Substitutions in an antibody Fv modelled against acylphosphatase

The target is acylphosphatase from a candidate division Zixibacteria bacterium.

Target sequence: MSSVGAELKIEGFVQGVGYRYFCLNRARNLGLKGWVKNNPDSSVSVLAEGDRGAIESLIAELKAGPSSAVINNVTIKWLKISGQFSDFKVTF

Starting Fv, numbered sequentially along each chain: VH: QVQLQESGPGLVKPSETLSLTCTVSGGFDDDYVWSWIRQPPGKGLEWIGYILYSGRTNYNPSLKSRVTISVDTSKKQFSLKLSSVTAADTAVYYCARTDDRLPGGAFDIWGQGTMVTVSS VL: QSALTQPASVSGSPGQSITISCTGTSSEVRNFKYVSWYQQHPGKAPKFMIYDVSKRPSGVSNRFSGSKSGNTASLTISGLQAEDEADYYCSSLLPGITIAFGGGTKLTVL

Structure prediction before any mutation:
């Protein structure tokens, strides 16, 4: 399985609903590295690196989100893996 | 050891603006959501609205036209302004925190509340 | 605002178990997943008792338990004590990130 990266932008009612910590927990369980953050425009950004299948699983879970969230759009940009990350963190 | 404390005038004249400030001792970052909640005497709790660390707000639709919530991150404060008040706005006003790590918007920390009376 | 319905009052005797219900009242709230419960004594701020339907924060007695079945969440107090006499509110974060409280239930210990 090849390792890749993905940058995600999640739009909707996704801040103040536990979305970042939902993402953190799922990404760690899938063995992914990278980060998740709140953006000033009320969206959430994710960078995930690891197995492509694990990233696809994360994307599917993020499109559903925690039940109190409303997800309007998920933008996906596939990237080459950077290898810069040793864990998955909530960042700023 | 996080504490929230409401401050502001306890008496407001009809048609004027009610203005309250909540001061936070402890963590004040984007892990938390900051709400105002009120309770008229002898009645139930009513959520007024919240503000995120970024300054983004969401308001109870029944009050939205009269409510402004703001945040001053350097002072660890967030504020409520409620315009054009009437006797129906007489209530105890609480500030409260939601920890964004807990699901479902639960209010884990509350201020002690401050009574605001609207009277001429 | 009547998204969550609670009985106005319940009563019980010391040592008994009582249950307070919280029901989503419309199709928009039929699928509410997250419920929190607050205890309020007269003149005091509400106290955080239950979150995520059934989880107790640190320091809350295991006499307090929460559950949900369909559109109805329940707070159960076992081994009822005089100090449990208070108002109890349910709350949920609804779709569209609005927050609703139930109307409150006055618990009387006889």
């Amino acid at each position: 399985m090849s390792s890749v990266g993905a940058e995600l932008k999640i739009e909707g009612f996704v801040q103040g609903v536990g979305y970042r910590y939902f993402c953190l927990n799922r990404a760690r369980n899938l063995g992914l590295k990278g980060w998740v953050k709140n953006n000033p425009d009320s969206s959430v950004s994710v960078l995930a690196e690891g197995d492509r299948g694990a990233i696809e699983s994360l994307i599917a879970e993020l499109k559903a989100g925690p039940s109190s969230a409303v997800i309007n759009n998920v933008t996906i940009k596939w990237l080459k893996i950077s290898g810069q990350f040793s864990d998955f963190k909530v960042t700023f | 050891q996080v504490q929230l404390q409401e401050s502001g005038p306890g008496l407001v004249k009809p048609s004027e603006t009610l203005s309250l400030t909540c001061t936070v001792s402890g963590g004040f970052d984007d892990d938390y959501v900051w709400s105002w909640i009120r309770q008229p005497p002898g009645k139930g709790l009513e959520w007024i609205g919240y503000i995120l660390y970024s300054g983004r707000t969401n308001y109870n639709p029944s009050l939205k036209s009269r409510v402004t919530i703001s945040v001053d991150t350097s002072k660890k404060q967030f504020s409520l302004k409620l315009s054009s008040v009437t006797a129906a706005d007489t209530a105890v006003y609480y500030c409260a925190r939601t920890d964004d790590r807990l699901p479902g918007g639960a209010f884990d920390i509350w201020g002690q509340g401050t009574m605001v009376t609207v009277s001429s | 605002q009547s998204a969550l319905t609670q009985p106005a009052s319940v009563s019980g005797s010391p040592g008994q178990s009582i249950t307070i219900s919280c029901t989503g009242t419309s199709s928009e709230v039929r699928n509410f997943k997250y419920v929190s419960w607050y205890q309020q004594h007269p003149g005091k701020a509400p106290k955080f008792m239950i979150y995520d339907v059934s989880k107790r924060p640190s320091g809350v007695s295991n006499r307090f338990s929460g559950s949900k079945s369909g559109n109805t969440a329940s707070l159960t107090i076992s081994g009822l004590q005089a100090e449990d006499e208070a108002d109890y509110y349910c709350s949920s974060l609804l779709p569209g990130i609005t927050i609703a409280f139930g109307g409150g239930t006055k618990l009387t210990v006889l």

All structures and outcomes here are computed predictions, and none has been measured.

The starting Fv is the first template, the best design so far, on which substitutions are made. The first design introduces light Y34F, where the tyrosine rests against target S67 and S68. The substitution is predicted to destabilize the complex. No reliable binding pose emerges, but since only a hydroxyl is removed, that group probably matters beside these polar serines.

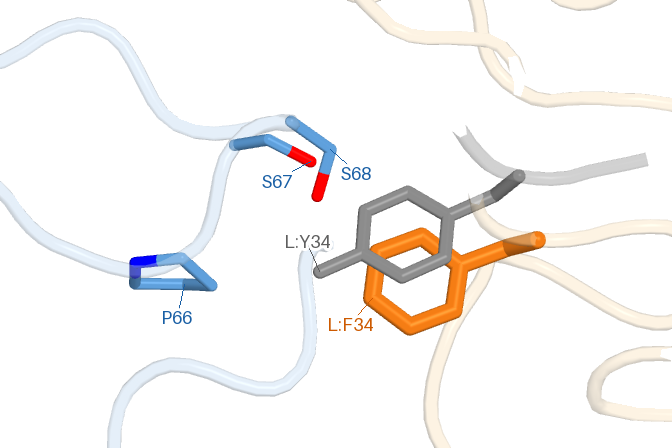
Light Y34F is shown near target P66, S67 and S68, with the old side chain gray, the new one orange and the target residues blue. The close-ups each come from a single predicted structure, whose polar contacts are dashed; some don't hold up in repeat predictions, and the text doesn't count them.

The next design combines light Y34F with light I97G, whose isoleucine contacts target F13 and V17. The pair is predicted to destabilize the complex, and the pose is uncertain. Glycine would give up hydrophobic packing, though its effect cannot be separated from that of light Y34F.

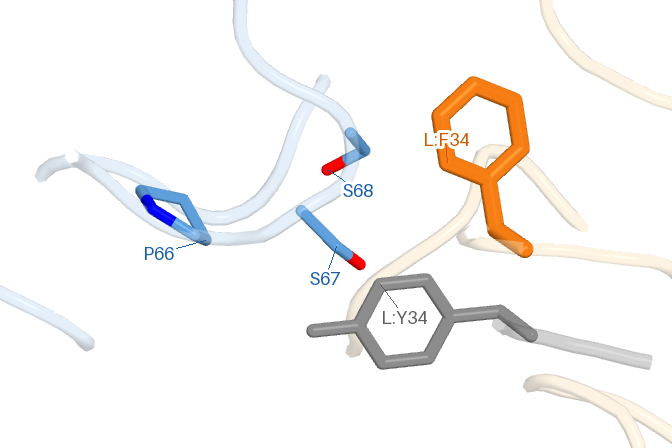
Light Y34F appears beside target P66, S67 and S68.

Heavy D31E lengthens an aspartate that forms a salt bridge with target R20 and a hydrogen bond with target Y21, while light Y34L replaces the ring beside the target serines. The prediction is a less stable complex, with no dependable pose. The longer acid may fit poorly, and leucine also lacks the tyrosine hydroxyl, so either could be responsible.

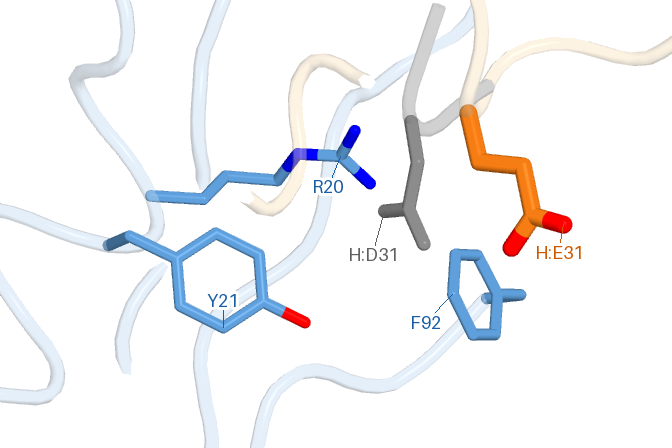
Heavy D31E is drawn with target R20, Y21 and F92.

Heavy Y50S comes with heavy D100W. The tyrosine only grazes target Q15, whereas the aspartate touches target G16, hydrogen bonds to the backbone of target V17 and G18, and pairs with target R20. This design is predicted to destabilize the complex strongly. Its contacts are unresolved, but a bulky indole seems a poor replacement for a carboxylate held against a loop backbone.

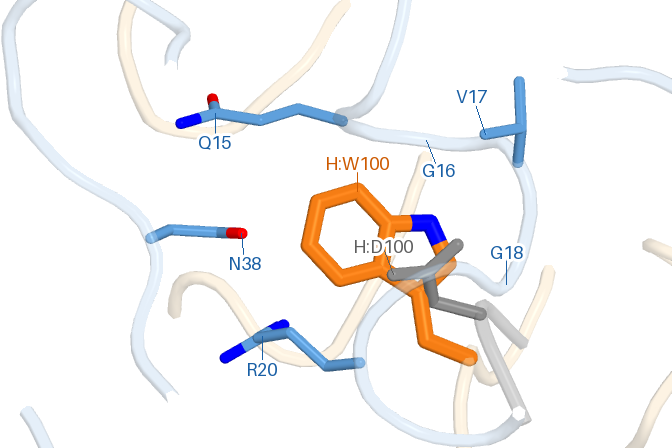
Heavy D100W is shown with target Q15 to G18, R20 and N38.

Heavy R56S replaces an arginine that lies against target D41 and hydrogen bonds to target S42 and the backbone of target P40. Alongside it, light L94W replaces a leucine that brushes target S68. Together they are predicted to destabilize the complex, leaving the pose in doubt. Serine may lack the reach, or tryptophan may crowd its surroundings.

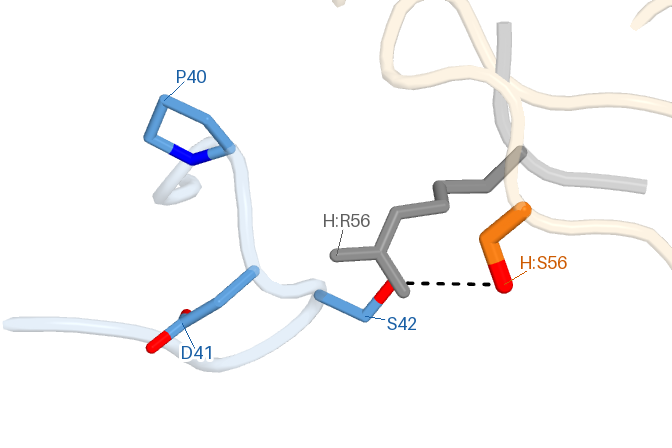
Heavy R56S appears with target P40, D41 and S42.

Heavy D100G, made alone, removes the side chain that engages target G16 to G18 and R20. A large destabilization is predicted, with no trustworthy pose. Glycine adds no bulk, so the likely cost is the loss of the carboxylate's polar bonds, perhaps compounded by a more flexible CDR-H3.

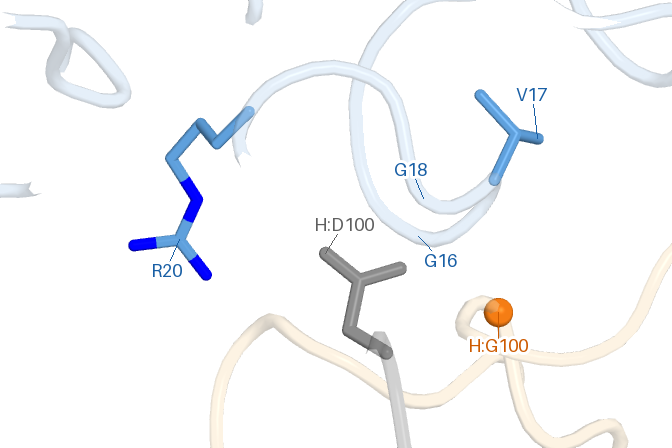
Heavy D100G is drawn beside target G16, V17, G18 and R20.

Heavy R101G removes an arginine that leans on target Y21, and light D52P changes a CDR-L2 residue with no persistent target contact. The pair is predicted to stabilize the complex, and both enter the template. The glycine only skims target R20, Y21 and V90, and the proline makes no lasting contact, but the pose shifts. Heavy D30 trades its backbone hydrogen bond to target R20 for one to target N38 and settles against target N38 and P40. Heavy D100 loses its packing on target G16 and its bond to target V17. Removing the long arginine may permit this rearrangement, although neither substitution is tested alone.

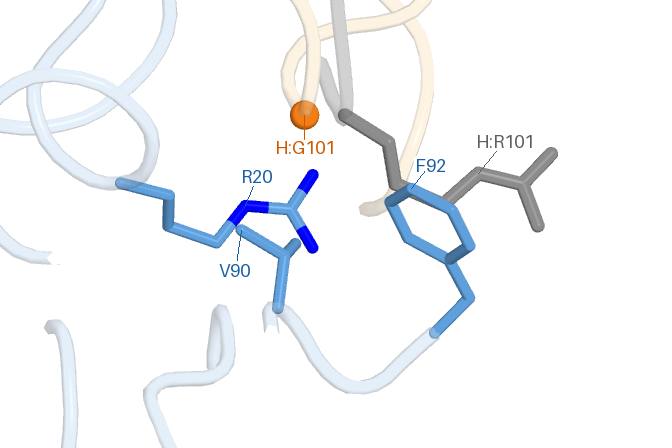
Heavy R101G is shown near target R20, V90 and F92, with the old binder laid onto the new pose.

In the new template, heavy D31 pairs with target R20 and touches target F92, while heavy P103 sits against target Y21. Heavy D31I with heavy P103Y is predicted to destabilize the complex greatly. No clear pose results; the lost charge and the lost proline rigidity are both plausible causes.

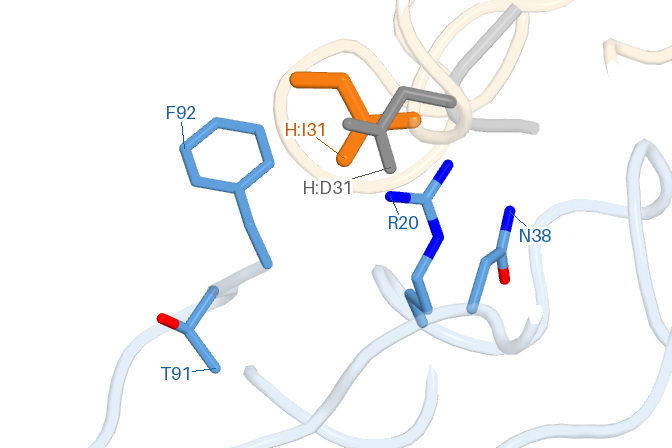
Heavy D31I appears with target R20, N38, T91 and F92.

Heavy P103L changes only the proline against target Y21. It is predicted to destabilize the complex strongly, and its contacts cannot be assigned. Leucine is also nonpolar, which suggests that proline's compact shape or its restraint of the CDR-H3 backbone is what counts.

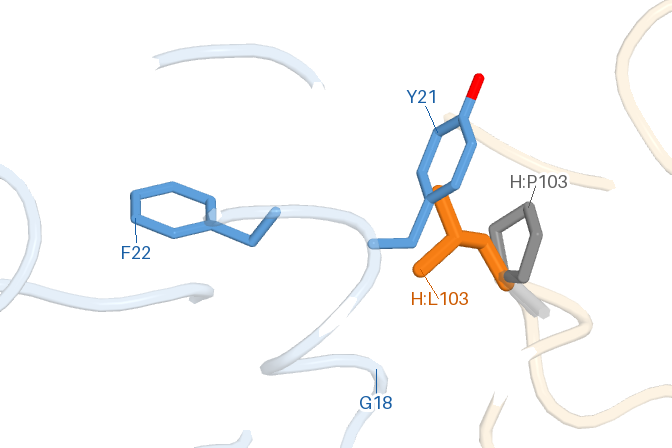
Heavy P103L, laid onto the template's pose, is shown with target G18, Y21 and F22.

Heavy R56K replaces an arginine that now hydrogen bonds to the backbone of target G12 and contacts target F13. The substitution is predicted to stabilize the complex and joins the template. Lysine keeps both interactions and adds packing and a hydrogen bond with target S42, while heavy Y53 comes against target P40. The slimmer cation apparently fits better between these target strands.

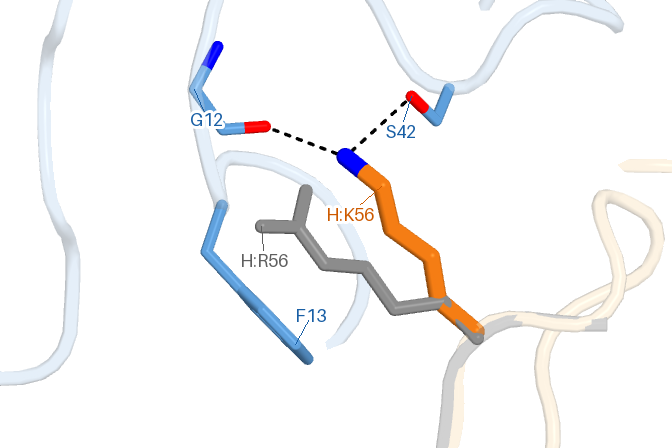
Heavy R56K is drawn with target G12, F13 and S42.

Heavy D31F replaces the aspartate beside target R20 and F92, and light L94Q replaces a leucine whose backbone now hydrogen bonds to target S68. The predicted complex is much less stable and has no settled pose. Phenylalanine cannot keep the salt bridge, a likely cost, though the glutamine may contribute.

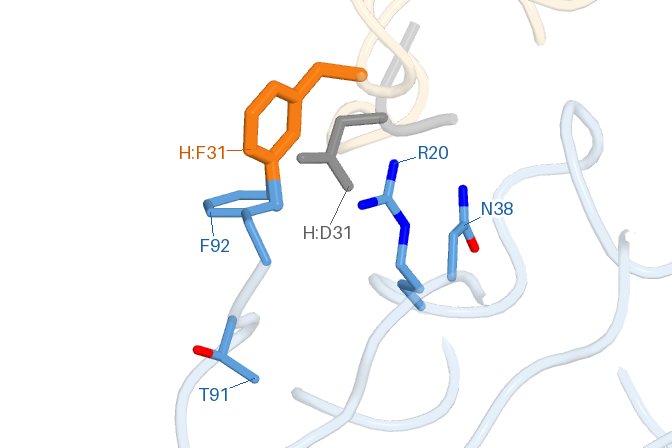
Heavy D31F appears near target R20, N38, T91 and F92.

Heavy D100F alters an aspartate that, in this template, hydrogen bonds to target N38 and the backbone of target G16. Severe destabilization is predicted. The geometry is uncertain, but a phenyl ring can make neither bond. As with glycine and tryptophan, the missing polar group is the simplest explanation.

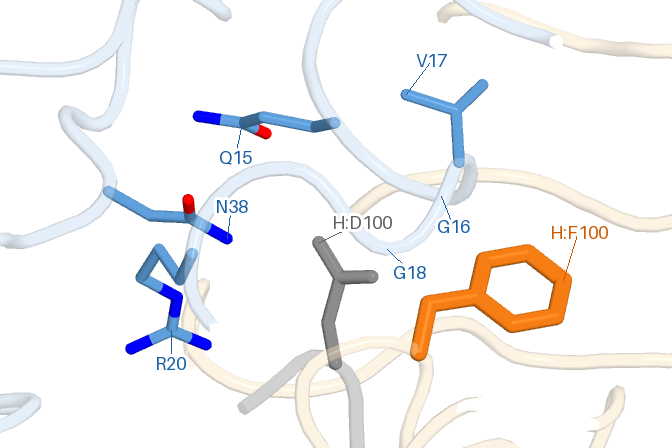
Heavy D100F, laid onto the template's pose, is shown with target Q15 to G18, R20 and N38.

Heavy D30S is paired with heavy P103Y. The aspartate lies along target N38, N39 and P40, hydrogen bonding to the first two, and the proline meets target Y21. The design is predicted to destabilize the complex greatly. Serine keeps only its backbone bond to target N38, and tyrosine finds no steady partner. Heavy D100 loses its bond to target N38, while heavy D99 gains a salt bridge to target R20 and new packing forms at target G16. Given heavy P103L, losing the proline could explain much of the effect.

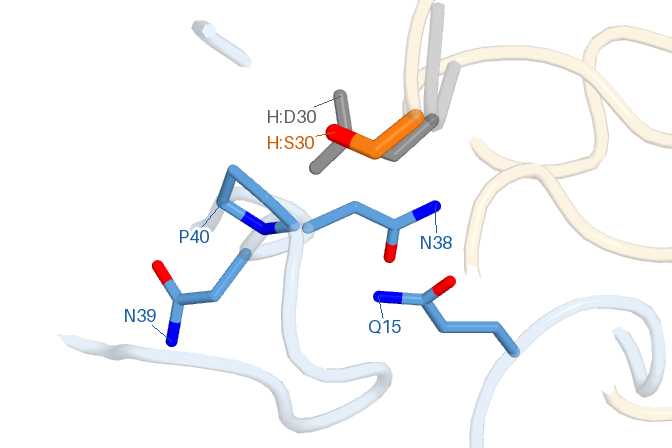
Heavy D30S is drawn with target Q15, N38, N39 and P40.

Heavy Y50A truncates a tyrosine that now contacts target F13 and G16 and hydrogen bonds to the latter's backbone. It comes with light N31L, at a position without regular target contact. The pair is predicted to destabilize the complex strongly. Neither new residue engages the target, and heavy D30 and Y53 lose interactions with target N39 and P40, respectively. Heavy N58 reaches target F13 and heavy D100 gains packing, but these probably cannot replace the aromatic ring.

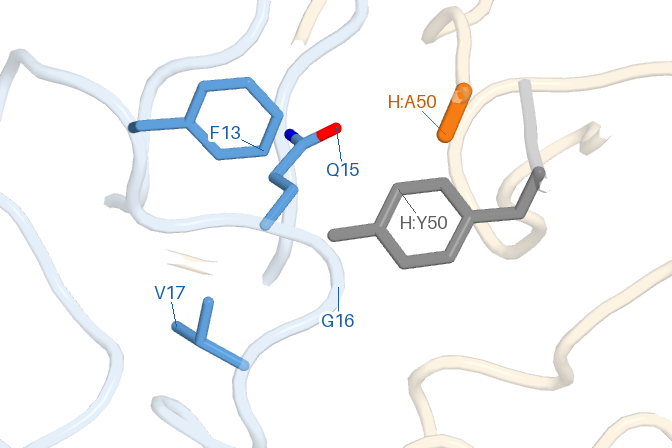
Heavy Y50A appears with target F13, Q15, G16 and V17.

Heavy D30L changes only the aspartate along target N38 to P40. It is predicted to destabilize the complex. Leucine preserves the packing and the backbone bond to target N38, but loses the hydrogen bond to the backbone of target N39. Heavy Y53 and S54 also leave target P40 and S42, though light L93 gains contact with target S68. This polar patch seems to prefer aspartate to a hydrocarbon of similar shape.

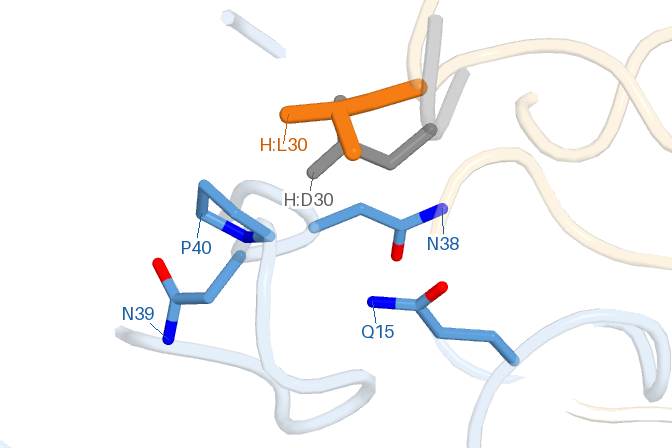
Heavy D30L is shown beside target Q15, N38, N39 and P40.

Heavy Y50F removes the hydroxyl from the ring against target F13 and G16, and heavy G101A adds a methyl where glycine skims target R20, Y21 and V90. The combination is predicted to stabilize the complex and becomes the template. Phenylalanine stays on target F13 while giving up target G16, and alanine meets target F92. The ring thus appears more important than its hydroxyl, and the methyl may fill a small hydrophobic gap, but the gain cannot be assigned to either alone.

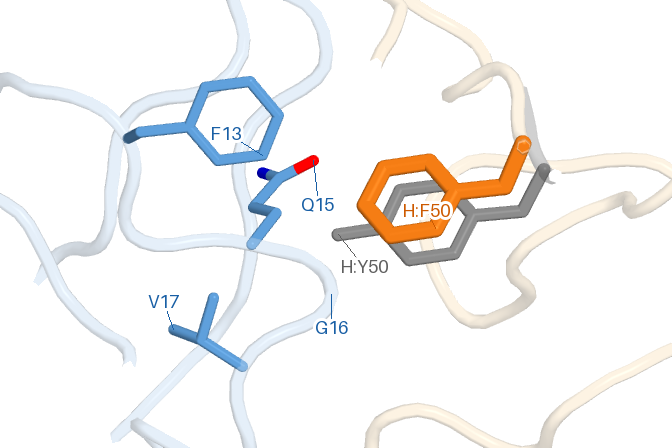
Heavy Y50F is drawn with target F13, Q15, G16 and V17.

Heavy D30S is combined with heavy P103I, changing the residues against target N38 to P40 and target Y21, respectively. A large loss of stability is predicted. Serine hydrogen bonds to target N38 but loses the aspartate's packing, while isoleucine still touches target Y21. Either may be at fault, though the result fits the idea that proline supplies more than contact.

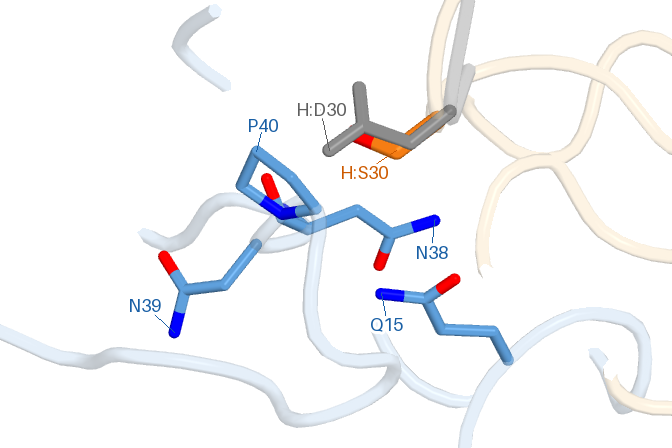
Heavy D30S appears near target Q15, N38, N39 and P40.

The best design overall carries heavy Y50F, heavy R56K, heavy R101A (by way of glycine) and light D52P. Its complex is predicted to be far more stable than the starting one, and its interface is modelled with confidence.

Final Fv: VH: QVQLQESGPGLVKPSETLSLTCTVSGGFDDDYVWSWIRQPPGKGLEWIGFILYSGKTNYNPSLKSRVTISVDTSKKQFSLKLSSVTAADTAVYYCARTDDALPGGAFDIWGQGTMVTVSS VL: QSALTQPASVSGSPGQSITISCTGTSSEVRNFKYVSWYQQHPGKAPKFMIYPVSKRPSGVSNRFSGSKSGNTASLTISGLQAEDEADYYCSSLLPGITIAFGGGTKLTVL

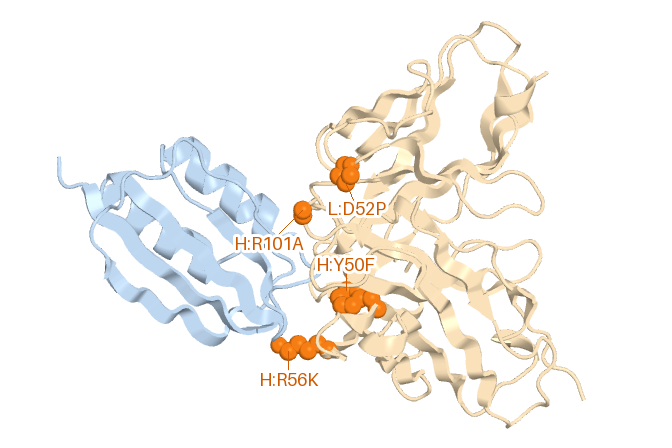
The whole final complex is shown with the target pale blue, the binder pale orange and the side chains that differ from the start as orange spheres.

The predictions favor a binder that meets this target's polar groups with aspartates: heavy D100 at target N38 and the backbone of target G16, heavy D30 along target N38 to P40, and heavy D31 opposite target R20, although that last position is only varied in pairs. They also favor lysine at heavy 56, bridging target G12 and S42, and proline at heavy 103 and tyrosine at light 34, both of which end up against target Y21.

Nonpolar contacts complete the modelled interface, with light L93 and I97 covering target V17. Paired substitutions suggest an aromatic ring at heavy 50 for target F13 and a small residue at heavy 101 for target F92. The predictions disfavor exchanging the interface aspartates for hydrophobic residues, replacing the CDR-H3 proline, and trimming away side chains that already bond or pack well.